Editing a nanobody against a TfoX domain protein

The target is a TfoX N-terminal domain-containing protein from a Deltaproteobacteria bacterium. Its binding site spans two helices and their neighbouring loops, where small side chains sit among acidic ones.

Target sequence: MSEPSPEVIAAFETALPEDDRVEQKKMFGSPCAFVHRQMFFGTFEASIVARVGPERVLALAEQPGMQVFTLAPDKQWDDYVQMDPTTDPAMVAELATEALAWAAALPKKVKRPKKKLRRRRQKASPTG

Starting nanobody: QVQLQESGGGLVQPGGSLRLSCAASGSTSGINVMGWYRQAPGKQREPVAISNSRGSTYYAEPVKGRFTISRDNAQNKVYLQMNSLKPEDTAVYYCWLLKRGVTGGSWGQGTQVTVSS

The two are predicted to dock like this:
Amino acid sequence: MSEPSPEVIAAFETALPEDDRVEQKKMFGSPCAFVHRQMFFGTFEASIVARVGPERVLALAEQPGMQVFTLAPDKQWDDYVQMDPTTDPAMVAELATEALAWAAALPKKVKRPKKKLRRRRQKASPTG
Amino acid sequence: QVQLQESGGGLVQPGGSLRLSCAASGSTSGINVMGWYRQAPGKQREPVAISNSRGSTYYAEPVKGRFTISRDNAQNKVYLQMNSLKPEDTAVYYCWLLKRGVTGGSWGQGTQVTVSS
């Protein structure tokens, strides 16, 4: 996976919310941001992604240049909107702020040992 | 509630320069992003330049290399230095900001920039 262009990085950096809870990391060379160990905002190839929840994503996807984030054929992340880096920068910044709030309200992720008990109690997973 | 006041617009010949200023007043704590948009007659409002509090910037392609955004974070002001102006830059220029933790930005009332022979 190649690093994103300077234009994509600039759009991400300019829109990134200023908040003490935000942790920025690179994922395979692509800048991404996390809150409570949940990704909420990031870069993917030539695009920017924001985690705003499935209902909000569907509404946003009706706009030109926005779509449901698709990582691979038959693998969509319904909580994430994917947007062109030429998207109105005010909208990118507003969605990043919305995404931070949405993801901060999710249960905090923890690492769990694998065990049969985990399967019996059903690990929650996105089914969107 | 944040109020934004633009200044520095005017009439200038092609190739000239102008410097726009925008001052934020009222509830100004936590301003994250500030910037400039413009709207020409009969067109939709479009981005020109934005800057966050850490100095990262975005410029629209038509203005790259000619316009420079800068901020005074202590005074909650943002500036737009516009050089090598062209008739196509004629528009009302609006200041915009977004506060930390708030959905929805605030807009100024605009200042007219006219580039004409």

Nothing here is measured: all structures and binding outcomes are computational predictions. Numbering is sequential along each chain, with no antibody scheme.

At the start, the binder's framework and CDR2 loop meet target Glu13, Thr14, Glu18 and Asp88 to Ala90, while CDR3 reaches Glu18, Ala90, Ala93 and Glu94. Each trial edits the best binder so far, the incumbent.

Q: Is predicted binding better after N32F+S53R, or not?

A: It is worse, so the starting design stays. In CDR1, Asn32 grazes the target's Leu16 to Glu18 loop, and CDR2's Ser53 hydrogen bonds to target Glu18. Two bulkier residues may crowd this loop, but the variant cannot be placed reliably enough to tell.

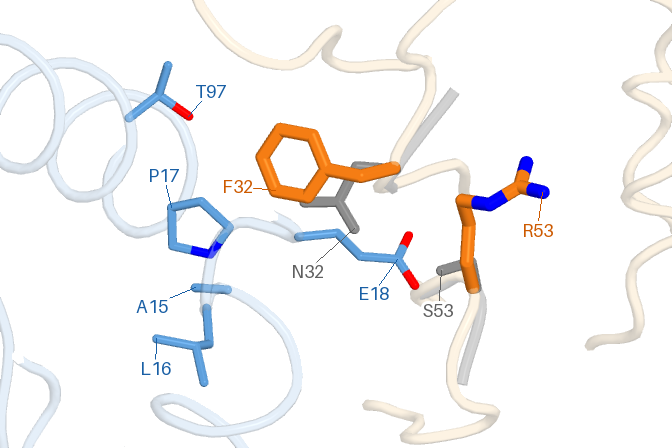
N32F+S53R beside target Ala15 to Glu18, with old side chains gray, new ones orange and target residues blue. These views use one predicted model apiece and draw its polar contacts as dashes; the discussion ignores those that don't recur across predictions.

Q: Would you expect Y58W+T103V to help this binder engage the target?

A: Yes, it is predicted to help greatly, and becomes the incumbent. In CDR2, Tyr58 rests on target Pro89, while tryptophan also covers Ala11 and Thr14. In CDR3, Thr103 has no lasting contact, but valine leans on target Glu98. Binder Arg54 also gains hydrogen bonds to the target backbone. Burying more nonpolar surface plausibly helps, though the two edits cannot be credited separately.

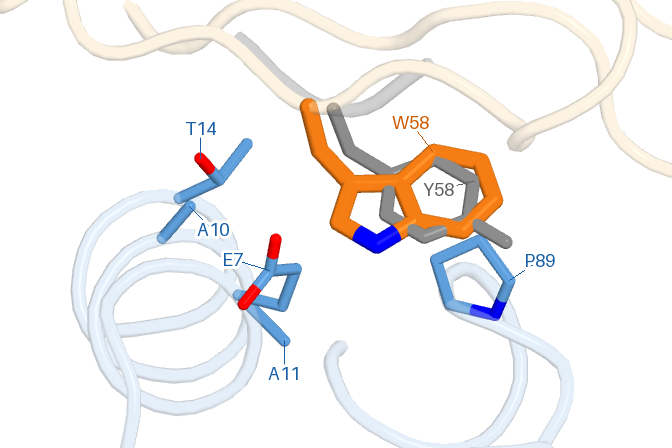
Y58W with target Ala11, Thr14 and Pro89.

Q: What is the predicted effect of S56Y+G101D on complex formation?

A: It is strongly disfavoured. CDR2 position 56 lies against target Glu13 as either serine or tyrosine. CDR3's Gly101 only brushes target Thr97, whereas aspartate puts a negative charge near target Asp19. Repulsion is a likely cost, and the tyrosine's bulk may be another.

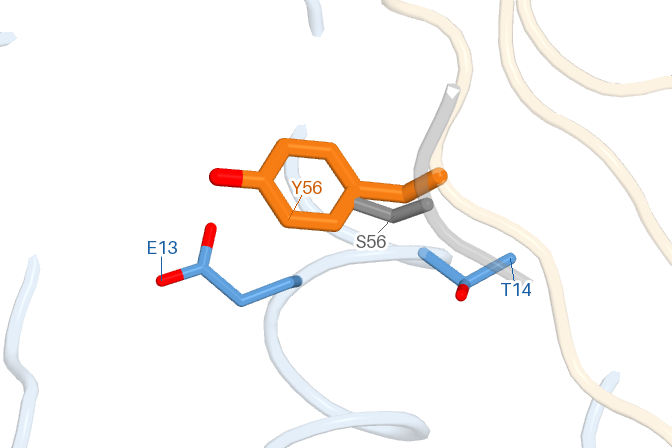
S56Y with target Glu13 and Thr14.

Q: Would the G105R variant bind more weakly than the incumbent, or more strongly?

A: Far more weakly, by prediction. In CDR3, Gly105's backbone hydrogen bond to target Glu94 gives way to an arginine salt bridge. Some contacts appear elsewhere, but binder Tyr37 loses its hydrogen bond to target Ala90, and binder Ser56 and Trp58 lose packing. Fitting the long side chain may shift the whole interface, outweighing an attractive charge pair.

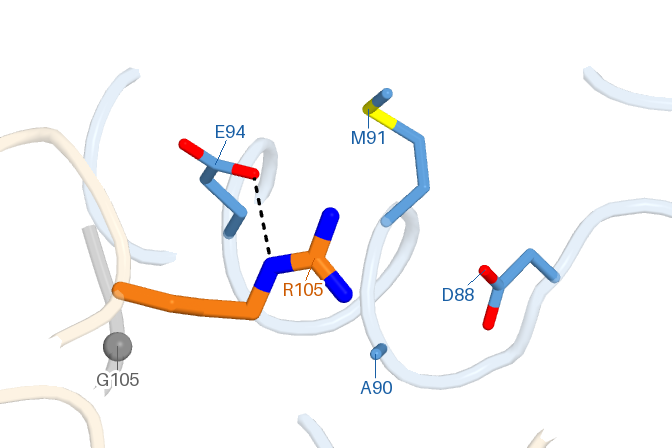
G105R with target Asp88, Ala90, Met91 and Glu94.

Q: What is your best estimate: does N32R+I50Y strengthen, weaken or preserve binding?

A: It weakens it greatly, by this prediction, leaving no dependable bound arrangement. Binder Asn32 sits at the interface's rim, while CDR2's Ile50 fits against target Thr14 and Pro89. Tyrosine may be too large for that spot, although the arginine could also be responsible.

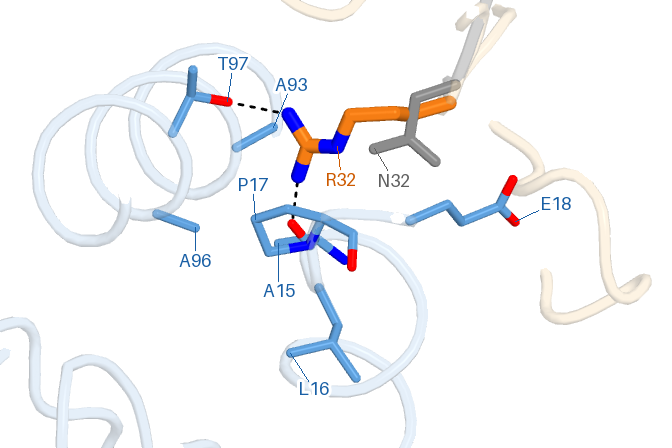
N32R with target Ala15 to Glu18, Ala93 and Thr97.

Q: Is predicted binding better after V103S, or not?

A: It is about the same, and the incumbent keeps valine. Serine gives up Val103's contact with target Glu98 at no clear cost. This suggests that Trp58 supplies most of the earlier gain.

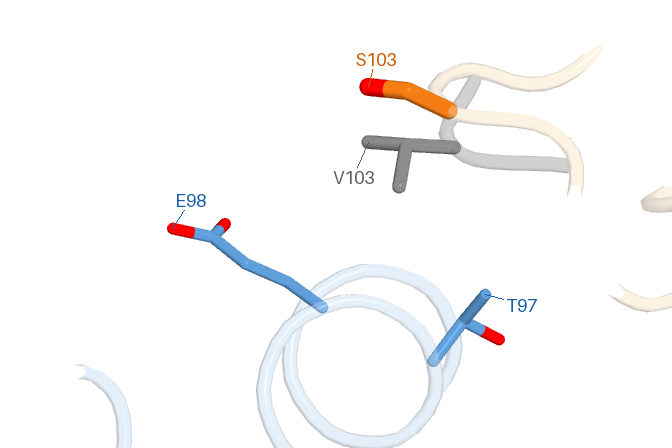
V103S with target Thr97 and Glu98.

Q: Would you expect S56Y+W96A to help the binder engage?

A: No, it is predicted to hinder engagement severely, and no convincing complex emerges. In the incumbent, Ser56 touches target Glu13 and CDR3's Trp96 covers target Ala90. Removing that broad ring probably leaves a gap, but tyrosine at 56 is now part of two poor variants and may contribute.

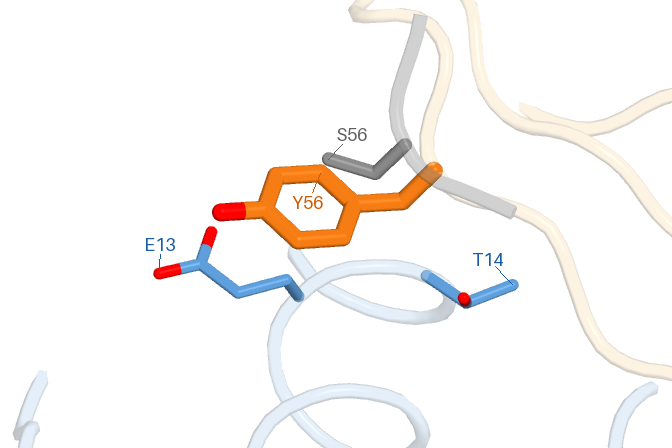
S56Y beside target Glu13 and Thr14.

Q: What is the predicted effect of S56V+L98V on complex formation?

A: It is strongly disfavoured. Binder Val56 keeps target Glu13 and adds Thr14, while CDR3's Val98 keeps target Ala93 and Glu94 and adds Thr97. CDR1 gains contacts too. However, binder Trp58 leaves target Ala11, and binder Arg100 loses hold of target Glu18. Those losses may matter more than the additions.

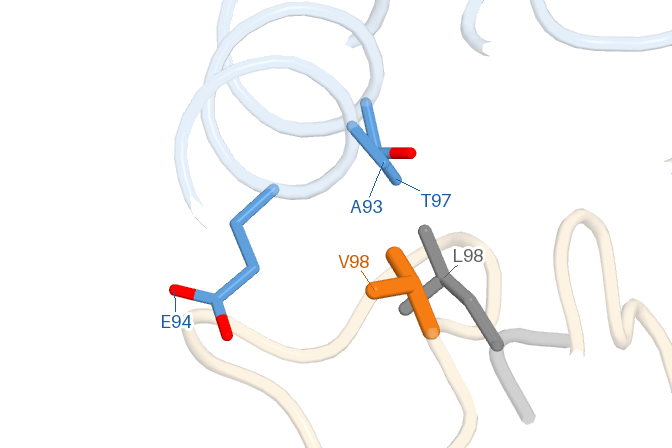
L98V with target Ala93, Glu94 and Thr97.

Q: Would S56G+W58F bind more weakly than the incumbent, or more strongly?

A: Much more weakly, the prediction says, with no trustworthy placement. Glycine removes the side chain resting on target Glu13, and phenylalanine offers less surface than tryptophan to span target Ala11, Thr14 and Pro89. Either could loosen CDR2's fit.

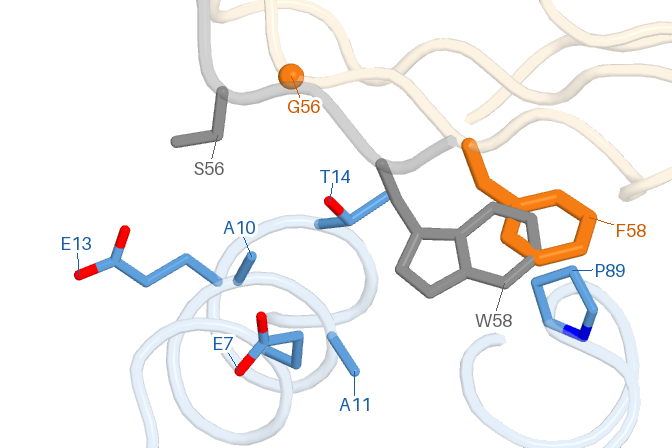
S56G+W58F with target Ala11, Glu13, Thr14 and Pro89.

Q: By your best estimate, does R54Y strengthen, weaken or preserve binding?

A: It weakens predicted binding. CDR2's Arg54 hydrogen bonds to the backbone of target Glu13 and Leu16, whereas tyrosine simply lies against Glu18. Binder Arg100 gains a salt bridge to that glutamate, apparently too little compensation. A positive hydrogen bond donor seems better suited to this acidic edge.

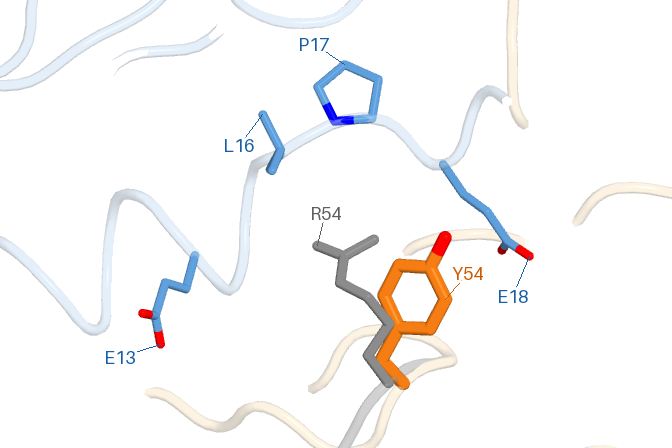
R54Y with target Glu13 and Leu16 to Glu18.

Q: Is predicted binding better after G104H, or not?

A: Better, yes, and His104 joins the incumbent. This CDR3 position only skims target Glu94 with either residue, so its own contacts do not explain the gain. Its neighbour Val103 now reaches target Thr97, hinting at a change in loop shape.

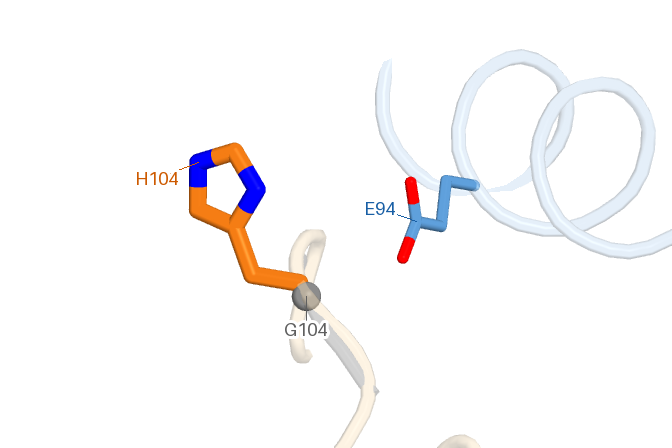
G104H with target Glu94.

Q: Would you expect S53R+L98I to help engagement?

A: No, it is expected to hinder it. Binder position 53 swaps a hydrogen bond to target Glu18 for a salt bridge, and Ile98 keeps leucine's partners, target Ala93 and Glu94. Binder Arg100 and Val103 lose packing against target Glu18 and Thr97, respectively. Arginine may be too long where serine already reaches, though this pair cannot establish that.

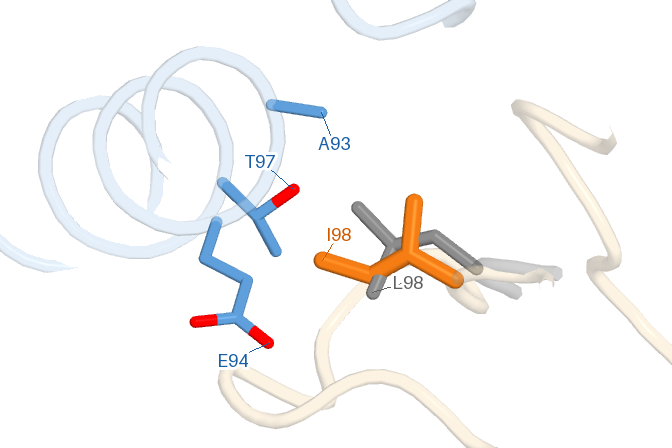
L98I with target Ala93, Glu94 and Thr97.

Q: What is the predicted effect of V33S+L98I on complex formation?

A: It is favoured, and both edits enter the incumbent. CDR1's Val33 hardly reaches target Thr14 and Ala93, but serine's small hydroxyl hydrogen bonds to the Thr14 backbone. Ile98 again keeps leucine's contacts. Binder Asn32 and Ser53 add contacts with target Glu18, while binder Arg54 loses its bonds to the target backbone. Since L98I also appears in the previous trial, its partner edits probably account for the difference.

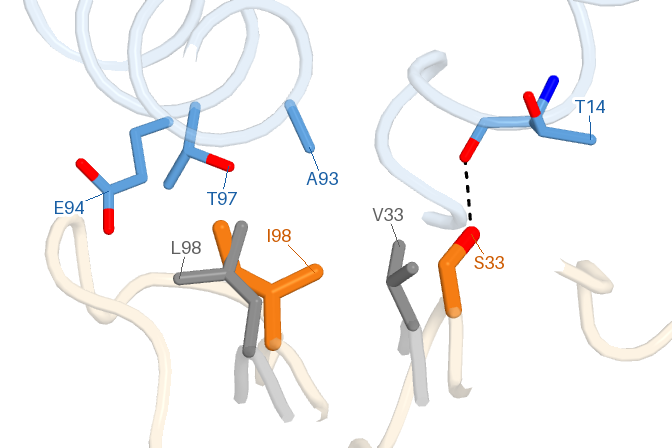
V33S+L98I with target Thr14, Ala93, Glu94 and Thr97.

Q: Would S33R+T57S bind more weakly than the incumbent, or more strongly?

A: Far more weakly, as computed, and its position on the target is uncertain. Arginine replaces the hydroxyl bonded to target Thr14 and probably lacks room there. CDR2's Thr57 only grazes target Ala10 and Thr14, but its replacement could matter too.

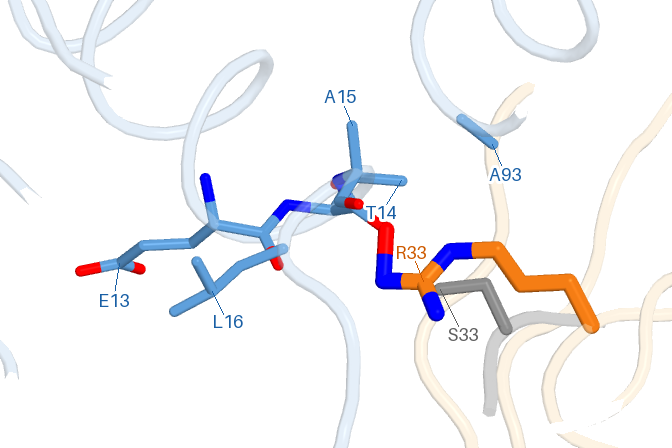
S33R with target Glu13 to Leu16 and Ala93.

Q: Would you estimate that T57P strengthens, weakens or preserves binding?

A: It sharply weakens predicted binding. Proline loses threonine's light touch on the target, and neighbouring Trp58 comes away from target Ala10 and Ala11. Proline restricts the backbone and removes its hydrogen bond donor, so it may distort the segment presenting the tryptophan.

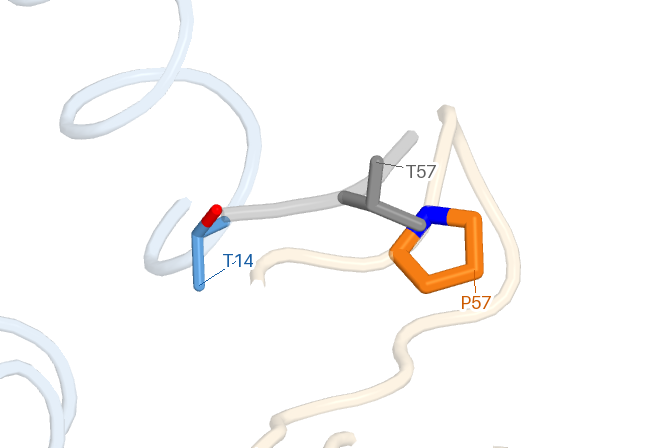
T57P with target Thr14.

Q: Is predicted binding better after R100T+G101S, or not?

A: It is essentially unchanged, so the incumbent stays. In CDR3, Thr100 keeps arginine's contact with target Asp19 and adds a hydrogen bond to the Glu18 backbone. Ser101, like glycine, merely brushes target Thr97. A positive charge at 100 appears dispensable in this pairing.

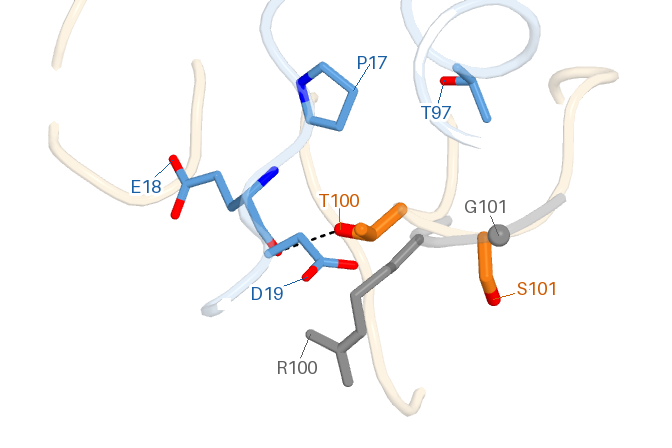
R100T+G101S with target Pro17 to Asp19 and Thr97.

The best design overall carries V33S+Y58W+L98I+T103V+G104H. It is predicted to bind far better than the start, through a confidently modelled interface.

Final sequence: QVQLQESGGGLVQPGGSLRLSCAASGSTSGINSMGWYRQAPGKQREPVAISNSRGSTWYAEPVKGRFTISRDNAQNKVYLQMNSLKPEDTAVYYCWLIKRGVVHGSWGQGTQVTVSS

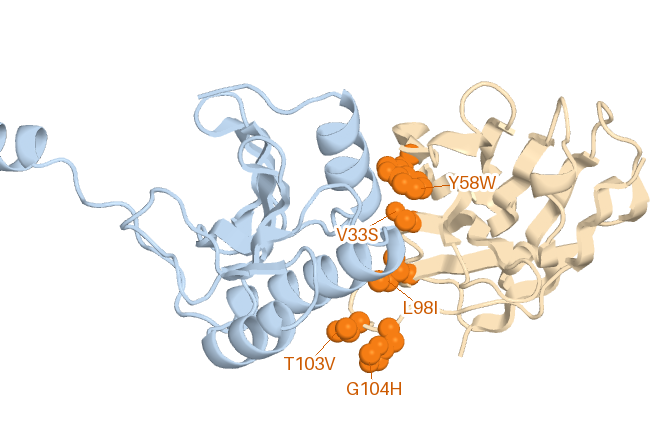
The final complex, with the target pale blue, the binder pale orange and side chains that differ from the start as orange spheres.

What does this target want? The predictions favour broad nonpolar cover over its small helical side chains. Binder Trp58 spans target Ala10, Ala11, Thr14 and Pro89, supported by binder Pro47 and Ile50. Binder Trp96 and Ile98 cover target Ala90, Ala93 and Glu94.

Around that patch, they favour well-placed hydrogen bonds, mostly from small residues. Binder Ser33 bonds to the target's Thr14 backbone, Ser53 to its Glu18, Ser56 to its Glu13, Tyr37 to its Asp88 and Ala90, and Gly105 to its Glu94. Arginine, which ends up paired with target Glu18, is preferred to tyrosine at binder position 54. Histidine helps at 104, perhaps indirectly, while 100 and 103 show some tolerance.

The predictions argue against proline at 57 and arginine at 105. Less certainly, because the edits come in pairs, they discourage shrinking either interface tryptophan, enlarging residues 32, 33, 50, 53 or 56, and putting an acid near target Asp19. Even on this acidic surface, a new salt bridge seems a poor trade if it disturbs the surrounding fit.